Reading the interface of a minibinder and a BLUF domain protein

The binder covers a largely helical surface of a BLUF domain-containing protein from Phreatobacter, where nonpolar side chains lie among threonines and aspartates. All structures and outcomes here are model predictions, not experimental measurements.

Target sequence: MDRTTDTRDPRMSDTTDLMRLTYFSRHDLPCDADGFNPAFTAIEQVAVPRNGDIGVTGFLICARAWFAQVIEGPAASIEQLYAEIEGDPRHHSLQVVEHIAAERRLFPDWHMAIGHASPQAGMVFATLDFSEVEAPHGRQPRDFHDLATDLAALKRLTD

Starting binder, 64 residues: SREEAIEAYVRQLEELAPEAMEAAERRARAEGSTLSPAETREVEEDIRRTLGRFLRRYMELLDR

Folding the sequences together gives this model.
Amino acid sequence: MDRTTDTRDPRMSDTTDLMRLTYFSRHDLPCDADGFNPAFTAIEQVAVPRNGDIGVTGFLICARAWFAQVIEGPAASIEQLYAEIEGDPRHHSLQVVEHIAAERRLFPDWHMAIGHASPQAGMVFATLDFSEVEAPHGRQPRDFHDLATDLAALKRLTD
Amino acid sequence: SREEAIEAYVRQLEELAPEAMEAAERRARAEGSTLSPAETREVEEDIRRTLGRFLRRYMELLDR
Repeated sequence: MDRTTDTRDPRMSDTTDLMRLTYFSRHDLPCDADGFNPAFTAIEQVAVPRNGDIGVTGFLICARAWFAQVIEGPAASIEQLYAEIEGDPRHHSLQVVEHIAAERRLFPDWHMAIGHASPQAGMVFATLDFSEVEAPHGRQPRDFHDLATDLAALKRLTD
Repeated sequence: SREEAIEAYVRQLEELAPEAMEAAERRARAEGSTLSPAETREVEEDIRRTLGRFLRRYMELLDR
């Protein structure tokens, strides 16, 4: 419990004790032909304001049968958020890929952005050797960072 | 062939470039502004860099 966080400038804590947590999990939500399910939007609608309130940024990968997420922020915020993620009934079989101190945010512009397995995103998954369906067991943290970074770049190009 | 696959992907990426510039202009208008000539060049370079990275990753996949 780090309490010296100054409410006048919430970004001060983001630079002094920044943590990054990356996980993947399985979901059973049906996806349409474009790889989309309305639940993904519902997740985003809750996550954006909540992450903003607690100094968290990140990116959520919504594949056809699995999620992966990179979240970044103060250690206490990451612990609080991860506990909520663990209890979320929309997914299961969660595996943490990394939980480390970070020197800088990978996704500073997003309190939460979502990239799903659209037709255009399919090439990004394929070029980084991710299945859209099979959960990404055995992959390294860098692989998830690269996938999330490329999906974020695609999202910025098309939104 | 490898060459044909690359050319097809390049055509897909080239179709994204004008859409990406239009998206950047929409974001500026939403903030009450427009892109200056310098900002436009920066956006164009960012787009080119991103699409170049996508192409390099695709070429690496084809070589595996």

Every mutation is made in the binder. Each trial is compared with the parent sequence, the best design up to that point, which changes only when a trial improves on it.

Trial 1. What happens with Arg53→Lys and Arg57→Trp together in helix 2?

Result: The pair is predicted to be strongly damaging. In the parent sequence, both arginines form salt bridges with target Asp150, and Arg57 also pairs with target Asp146. The variant has no reliable pose. Losing charge beside these aspartates may contribute, but neither mutation is isolated.

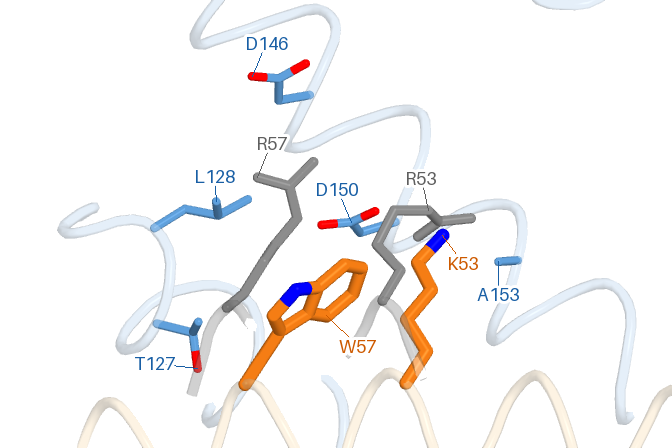
Arg53→Lys and Arg57→Trp near target Asp146 and Asp150, with old side chains gray, new ones orange and target residues blue. Here and below, any dashes link polar atoms that lie close in one sampled model; a bond that most other predictions lack is treated as absent in the text.

Trial 2. How does Thr50→Trp in helix 2 fare?

Result: It is predicted to be tolerated. Threonine rests against target Leu157; tryptophan also reaches target Val124, Ala153 and Leu154 and hydrogen-bonds to the Asp150 backbone. Binder Ile47 loses target Leu157, however, and binder Phe54 trades target Leu154 for Thr127, so gains and losses may cancel.

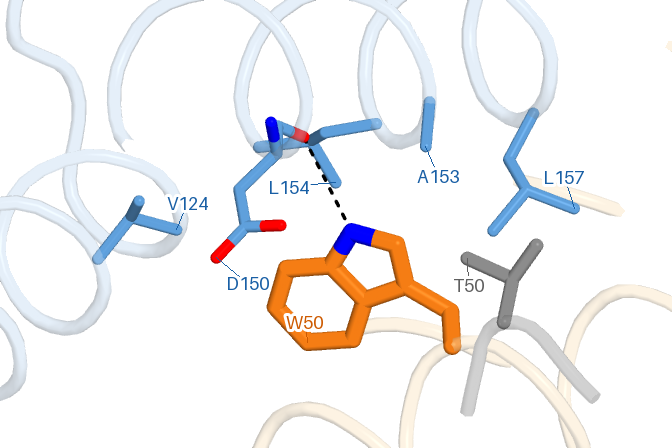
Thr50→Trp with target Val124, Ala153, Leu154 and Leu157.

Trial 3. What does Phe54→Lys in helix 2 do?

Result: The change is predicted to be strongly damaging. The original ring lies against target Asp150 and Leu154, and with lysine the binder cannot be placed confidently. Despite the nearby aspartate, this site appears to favor nonpolar packing over charge.

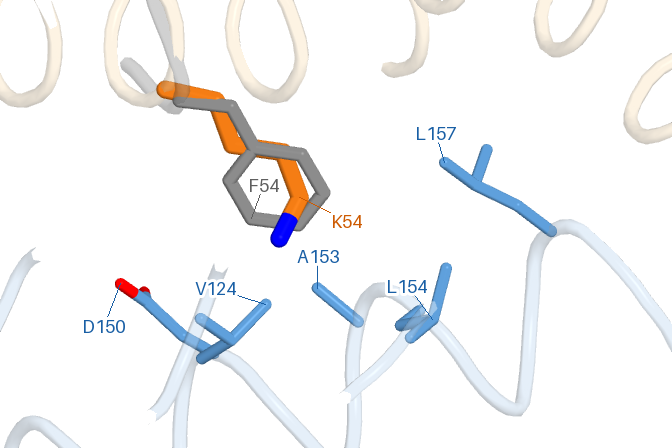
Phe54→Lys, laid onto the earlier design's pose, with target Asp150 and Leu154.

Trial 4. What follows from Arg27→Gln in helix 1 with Arg57→His in helix 2?

Result: Together they are predicted to be damaging. Arg27 hydrogen-bonds to the backbone of target Arg156 in the parent sequence, while Arg57 bridges target Asp146 and Asp150. Both replacements are shorter and largely uncharged, and the pose becomes uncertain.

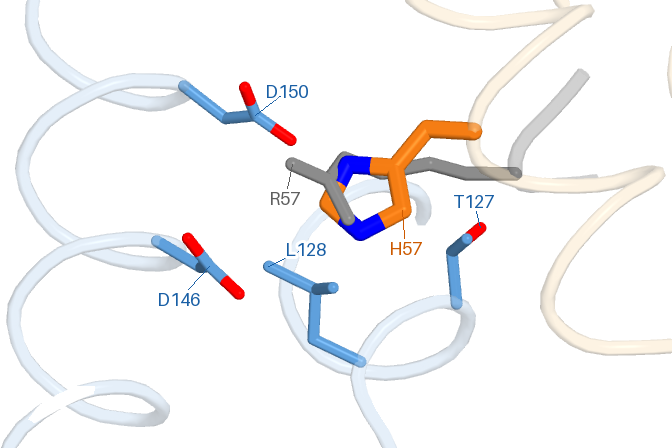
Arg57→His with target Asp146 and Asp150.

Trial 5. What about Tyr9→Gln and Arg26→Gln in helix 1?

Result: These mutations are predicted to be tolerated. Gln9 exchanges tyrosine's packing against target Met123 for a hydrogen bond to target Thr127, and position 26 loses a faint contact with target Thr158 and Asp159. Binder Arg27 loses its hydrogen bond, but new packing by binder Leu13, Leu16 and Phe54 may compensate.

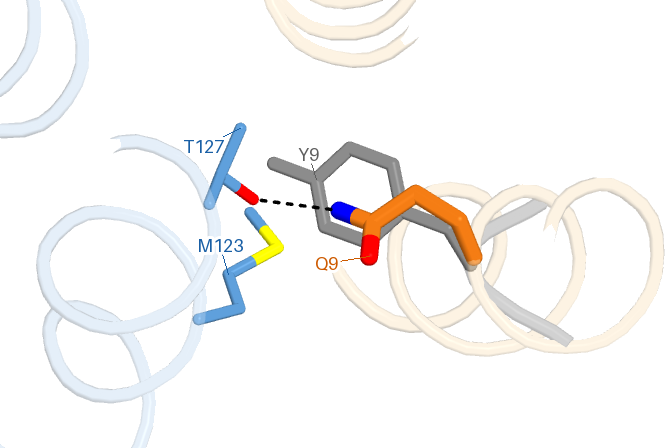
Tyr9→Gln, with the old binder laid onto the new pose, beside target Met123 and Thr127.

Trial 6. How does Arg57→His behave alone?

Result: On its own it is predicted to be tolerated. The salt bridges disappear, but histidine stays against target Leu128 and Asp146 and hydrogen-bonds to Asp150. Binder Tyr9 gains a hydrogen bond to target Thr127, and binder Leu13 meets target Met123. The setback in trial 4 therefore probably comes from Arg27→Gln or the combination.

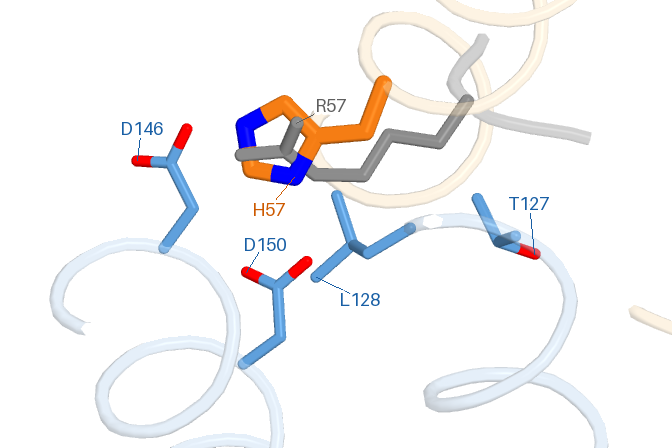
Arg57→His with target Leu128, Asp146 and Asp150.

Trial 7. What is the effect of Glu19→Lys in helix 1 with Ile47→His in helix 2?

Result: The combination is predicted to be tolerated. Glu19 only grazes target Leu157, and lysine only grazes that residue and target Gln120. His47 keeps isoleucine's contact with Leu157, while binder Leu16 settles against target Leu154. The largely preserved contacts may explain the unchanged outcome.

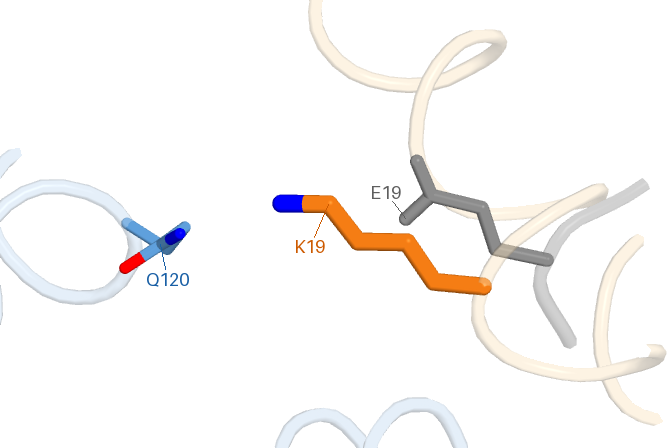
Glu19→Lys with target Gln120.

Trial 8. How do Phe54→Asp and Tyr58→Trp in helix 2 fare?

Result: They are predicted to be strongly damaging. The parent sequence sets Phe54 against target Asp150 and Leu154 and Tyr58 against target Thr127; the variant finds no dependable pose. Aspartate would lose the ring's packing and could repel Asp150, though the bulkier Trp58 may also contribute.

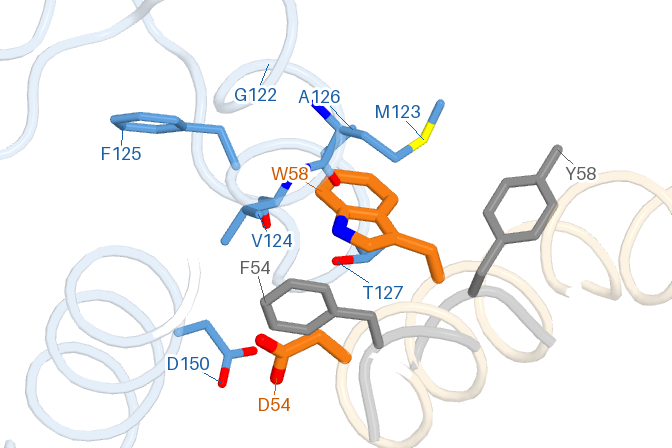
Phe54→Asp and Tyr58→Trp, laid onto the earlier design's pose, with target Met123, Thr127 and Asp150.

Trial 9. What comes of Leu16→Glu in helix 1 with Arg57→Lys in helix 2?

Result: This pairing is predicted to be strongly damaging. Leu16 lightly contacts target Gln120, Leu154 and Thr158, and Arg57 pairs with target Asp146 and Asp150. The variant's placement is unresolved. Since lysine keeps the positive charge, glutamate beside a target leucine is a plausible but unproven cause.

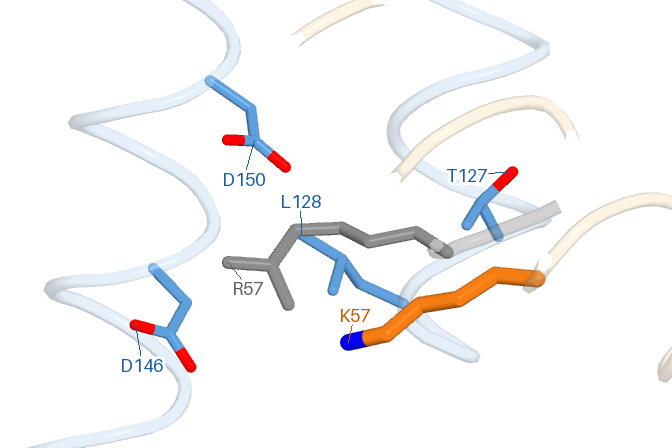
Arg57→Lys with target Asp146 and Asp150.

Trial 10. What does Ala20→Glu in helix 1 do?

Result: Glutamate here is predicted to be strongly damaging. Alanine's methyl group sits against target Leu157, and no convincing pose survives the change. A longer, charged side chain probably fits this close nonpolar contact poorly.

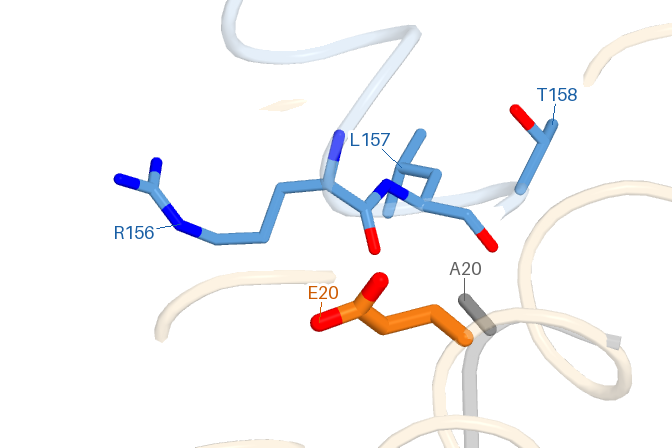
Ala20→Glu, laid onto the earlier design's pose, with target Leu157.

Trial 11. What happens when Tyr9→Phe accompanies Arg27→Gln in helix 1?

Result: The two are predicted to be damaging. Originally Tyr9 leans on target Met123 and Arg27 bonds to the target Arg156 backbone; now the pose is uncertain. Arg27→Gln is shared with trial 4, making it a suspect, although it is not tested alone.

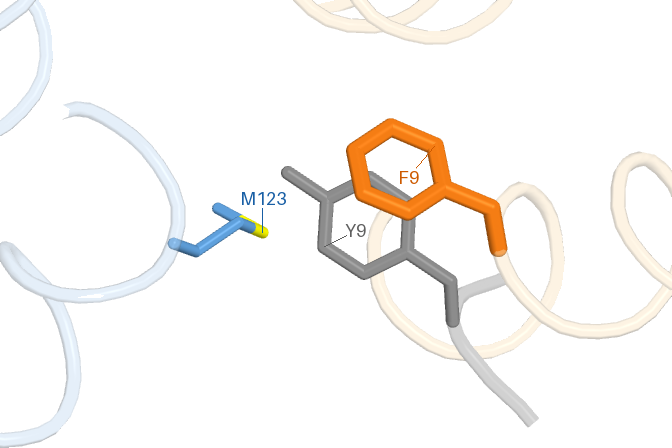
Tyr9→Phe with target Met123.

Trial 12. How does Leu61→Lys in helix 2 fare?

Result: It is predicted to be strongly advantageous, and Lys61 enters the parent sequence. Lysine keeps leucine's contact with target Thr127 and adds a salt bridge to target Asp129. Binder Tyr9 also bonds to Thr127 and binder Leu13 meets target Met123. Those side effects bring no improvement in trial 6, so the salt bridge is the likelier explanation.

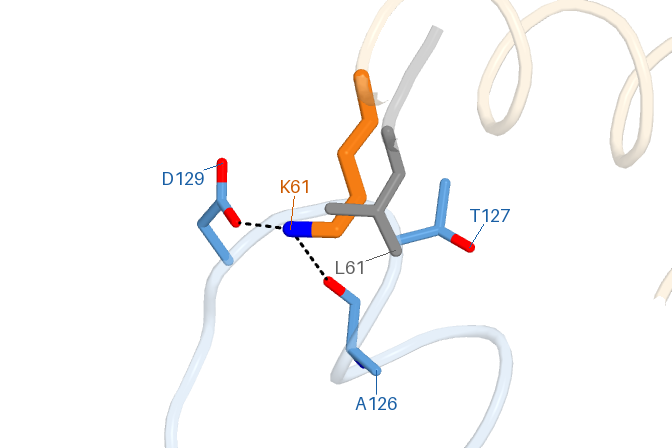
Leu61→Lys with target Thr127 and Asp129.

Trial 13. What about Ala23→Ser in helix 1 with Arg57→Met in helix 2?

Result: The pair is predicted to be damaging. Serine retains alanine's contact with target Thr158 and adds backbone hydrogen bonds to target Thr158 and Asp159. Methionine loses arginine's salt bridges and merely brushes target Thr127, Leu128 and Asp150. Unlike histidine, it offers no replacement hydrogen bond, which may outweigh serine's gains.

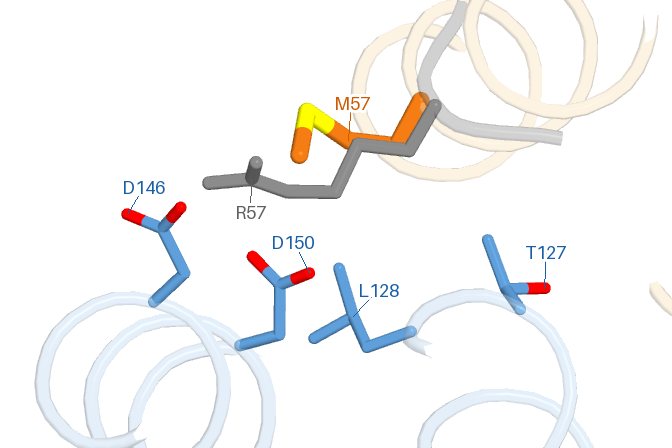
Arg57→Met with target Thr127, Leu128 and Asp150.

Trial 14. What follows from Leu13→Arg in helix 1?

Result: Arginine is predicted to be strongly damaging. Leucine nestles against target Met123, whereas arginine makes no lasting target contact. Binder Tyr9 loses its hydrogen bond, binder Ala20 leaves target Leu157, and binder Lys61 loses its packing against target Thr127, suggesting that Leu13 helps seat both helices.

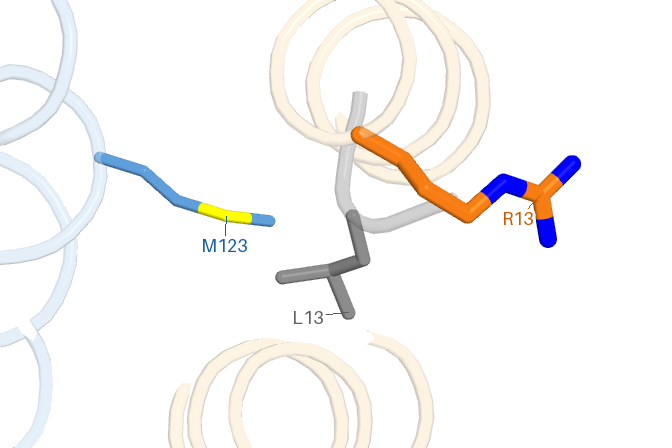
Leu13→Arg with target Met123.

Trial 15. How do Thr34→Val in the loop and Arg53→Phe in helix 2 fare?

Result: They are predicted to be advantageous, and both are carried forward. Position 34 has no steady target contact with either residue. In this parent sequence, Arg53 only skims target Thr149, Asp150 and Ala153; phenylalanine lies against Asp150, and binder Leu16 gains target Leu157. Closer packing may explain the gain, though an indirect effect of valine remains possible.

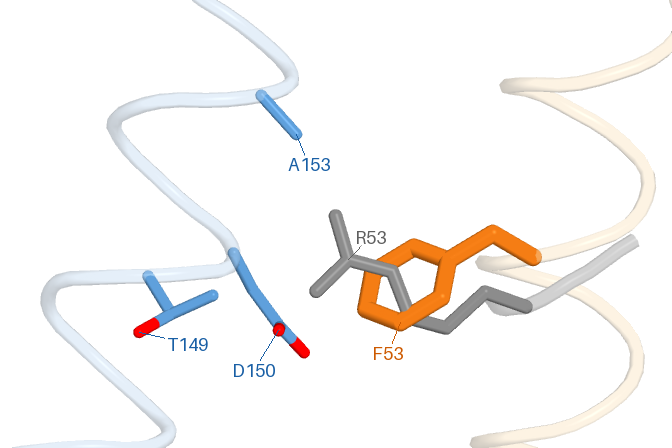
Arg53→Phe with target Thr149, Asp150 and Ala153.

Trial 16. What is the effect of Gln12→Phe in helix 1?

Result: This mutation is predicted to be strongly damaging. Glutamine contacts target Met123, and phenylalanine contacts both Met123 and target Gln120. The contacts do not explain the decline.

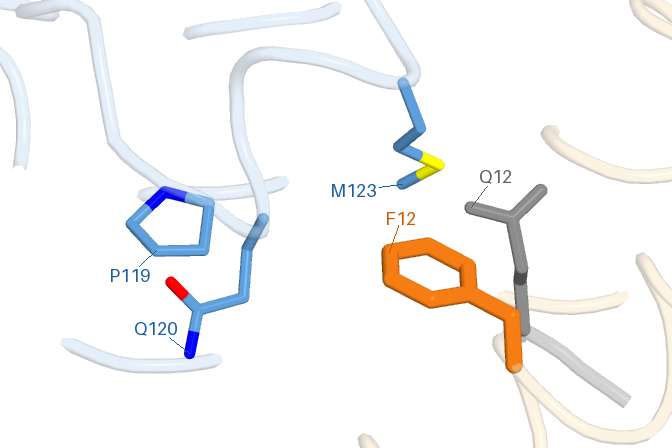
Gln12→Phe with target Gln120 and Met123.

Trial 17. What happens with Tyr9→Glu and Glu19→Ile in helix 1?

Result: The combination is predicted to be advantageous, and both join the parent sequence. Glu9 only grazes target Met123 and Thr127, giving up tyrosine's packing and hydrogen bond. Position 19 trades a hydrogen bond to target Gln120 for packing against target Thr158, whose backbone now bonds to binder Arg26. The contacts around Thr158 may outweigh the losses, but neither mutation is isolated.

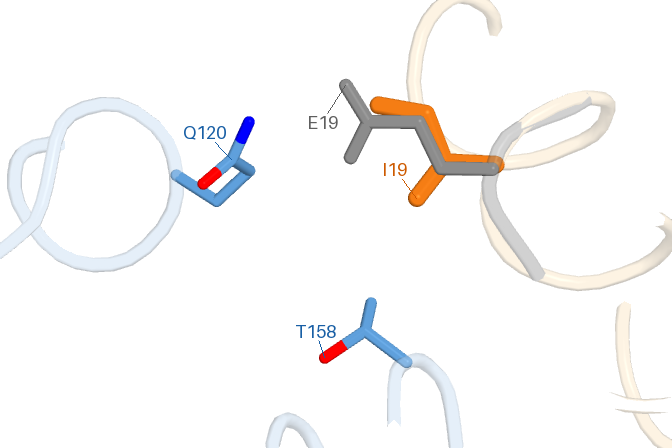
Glu19→Ile with target Gln120 and Thr158.

Trial 18. What does Arg57→Tyr in helix 2 do?

Result: Tyrosine is predicted to be strongly damaging. Arginine's salt bridges to target Asp146 and Asp150 give way to an unreliable pose. The neutral ring may be too large to make the substitute contact that histidine manages in an earlier parent sequence.

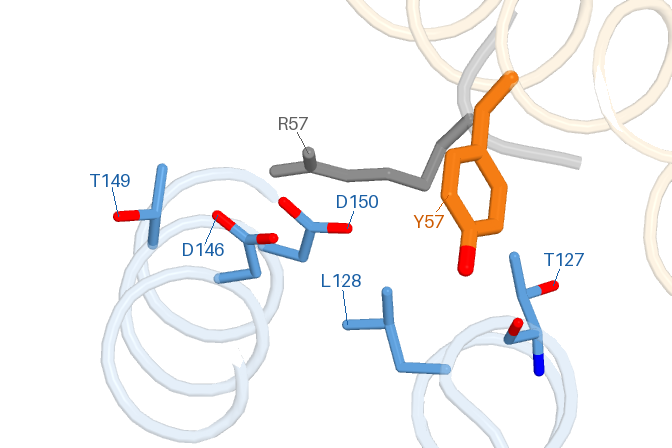
Arg57→Tyr, laid onto the earlier design's pose, with target Asp146 and Asp150.

Trial 19. How do Leu16→Glu in helix 1 and Phe54→Leu in helix 2 fare?

Result: Together they are predicted to be strongly damaging. Leu16 now lies against target Gln120, Met123, Leu154 and Leu157, and Phe54 against target Met123, Asp150, Ala153 and Leu154. No trustworthy pose remains. Adding charge and shrinking a side chain could each disrupt this mostly nonpolar patch.

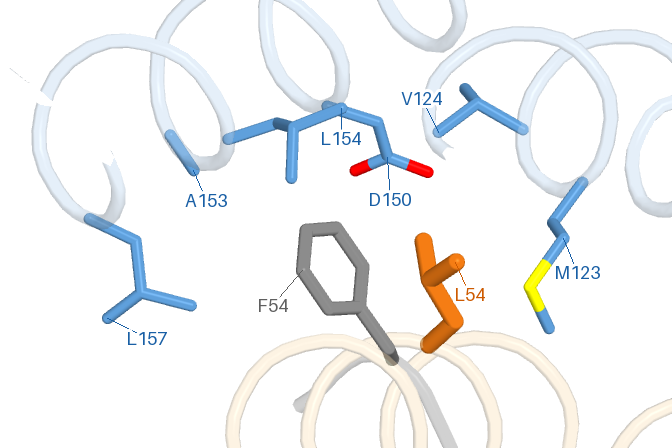
Phe54→Leu with target Met123, Asp150, Ala153 and Leu154.

The best design comes from trial 17 and carries Tyr9→Glu, Glu19→Ile, Thr34→Val, Arg53→Phe and Leu61→Lys. It is predicted to be far better than the start, with a confidently modelled interface.

Final binder: SREEAIEAEVRQLEELAPIAMEAAERRARAEGSVLSPAETREVEEDIRRTLGFFLRRYMEKLDR

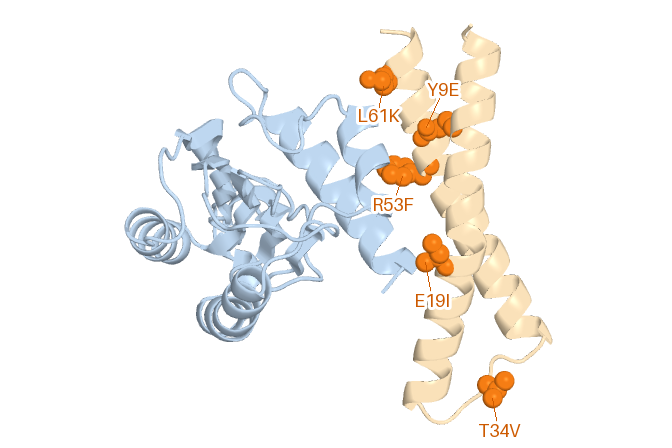
The final complex, with the target pale blue, the binder pale orange and side chains that differ from the start as orange spheres.

For this target, the predictions favor a nonpolar center: binder Leu13, Leu16, Ala20 and Phe54 covering target Met123, Leu154 and Leu157. Beside it they favor positive side chains facing aspartates, with binder Arg57 at target Asp146 and Asp150 and binder Lys61 at target Asp129. Binder Phe53 and Ile19 add packing, though each is supported only as part of a pair, and binder Arg26 and Arg27 hydrogen-bond to the backbone at the target's end. Binder positions 9, 47 and 50 appear more flexible.

The predictions argue against charge at binder positions 13, 20 and 54, and probably 16, against phenylalanine at 12, and against tyrosine at 57, where only histidine is a tolerated substitute. They also suggest caution over replacing binder Arg27.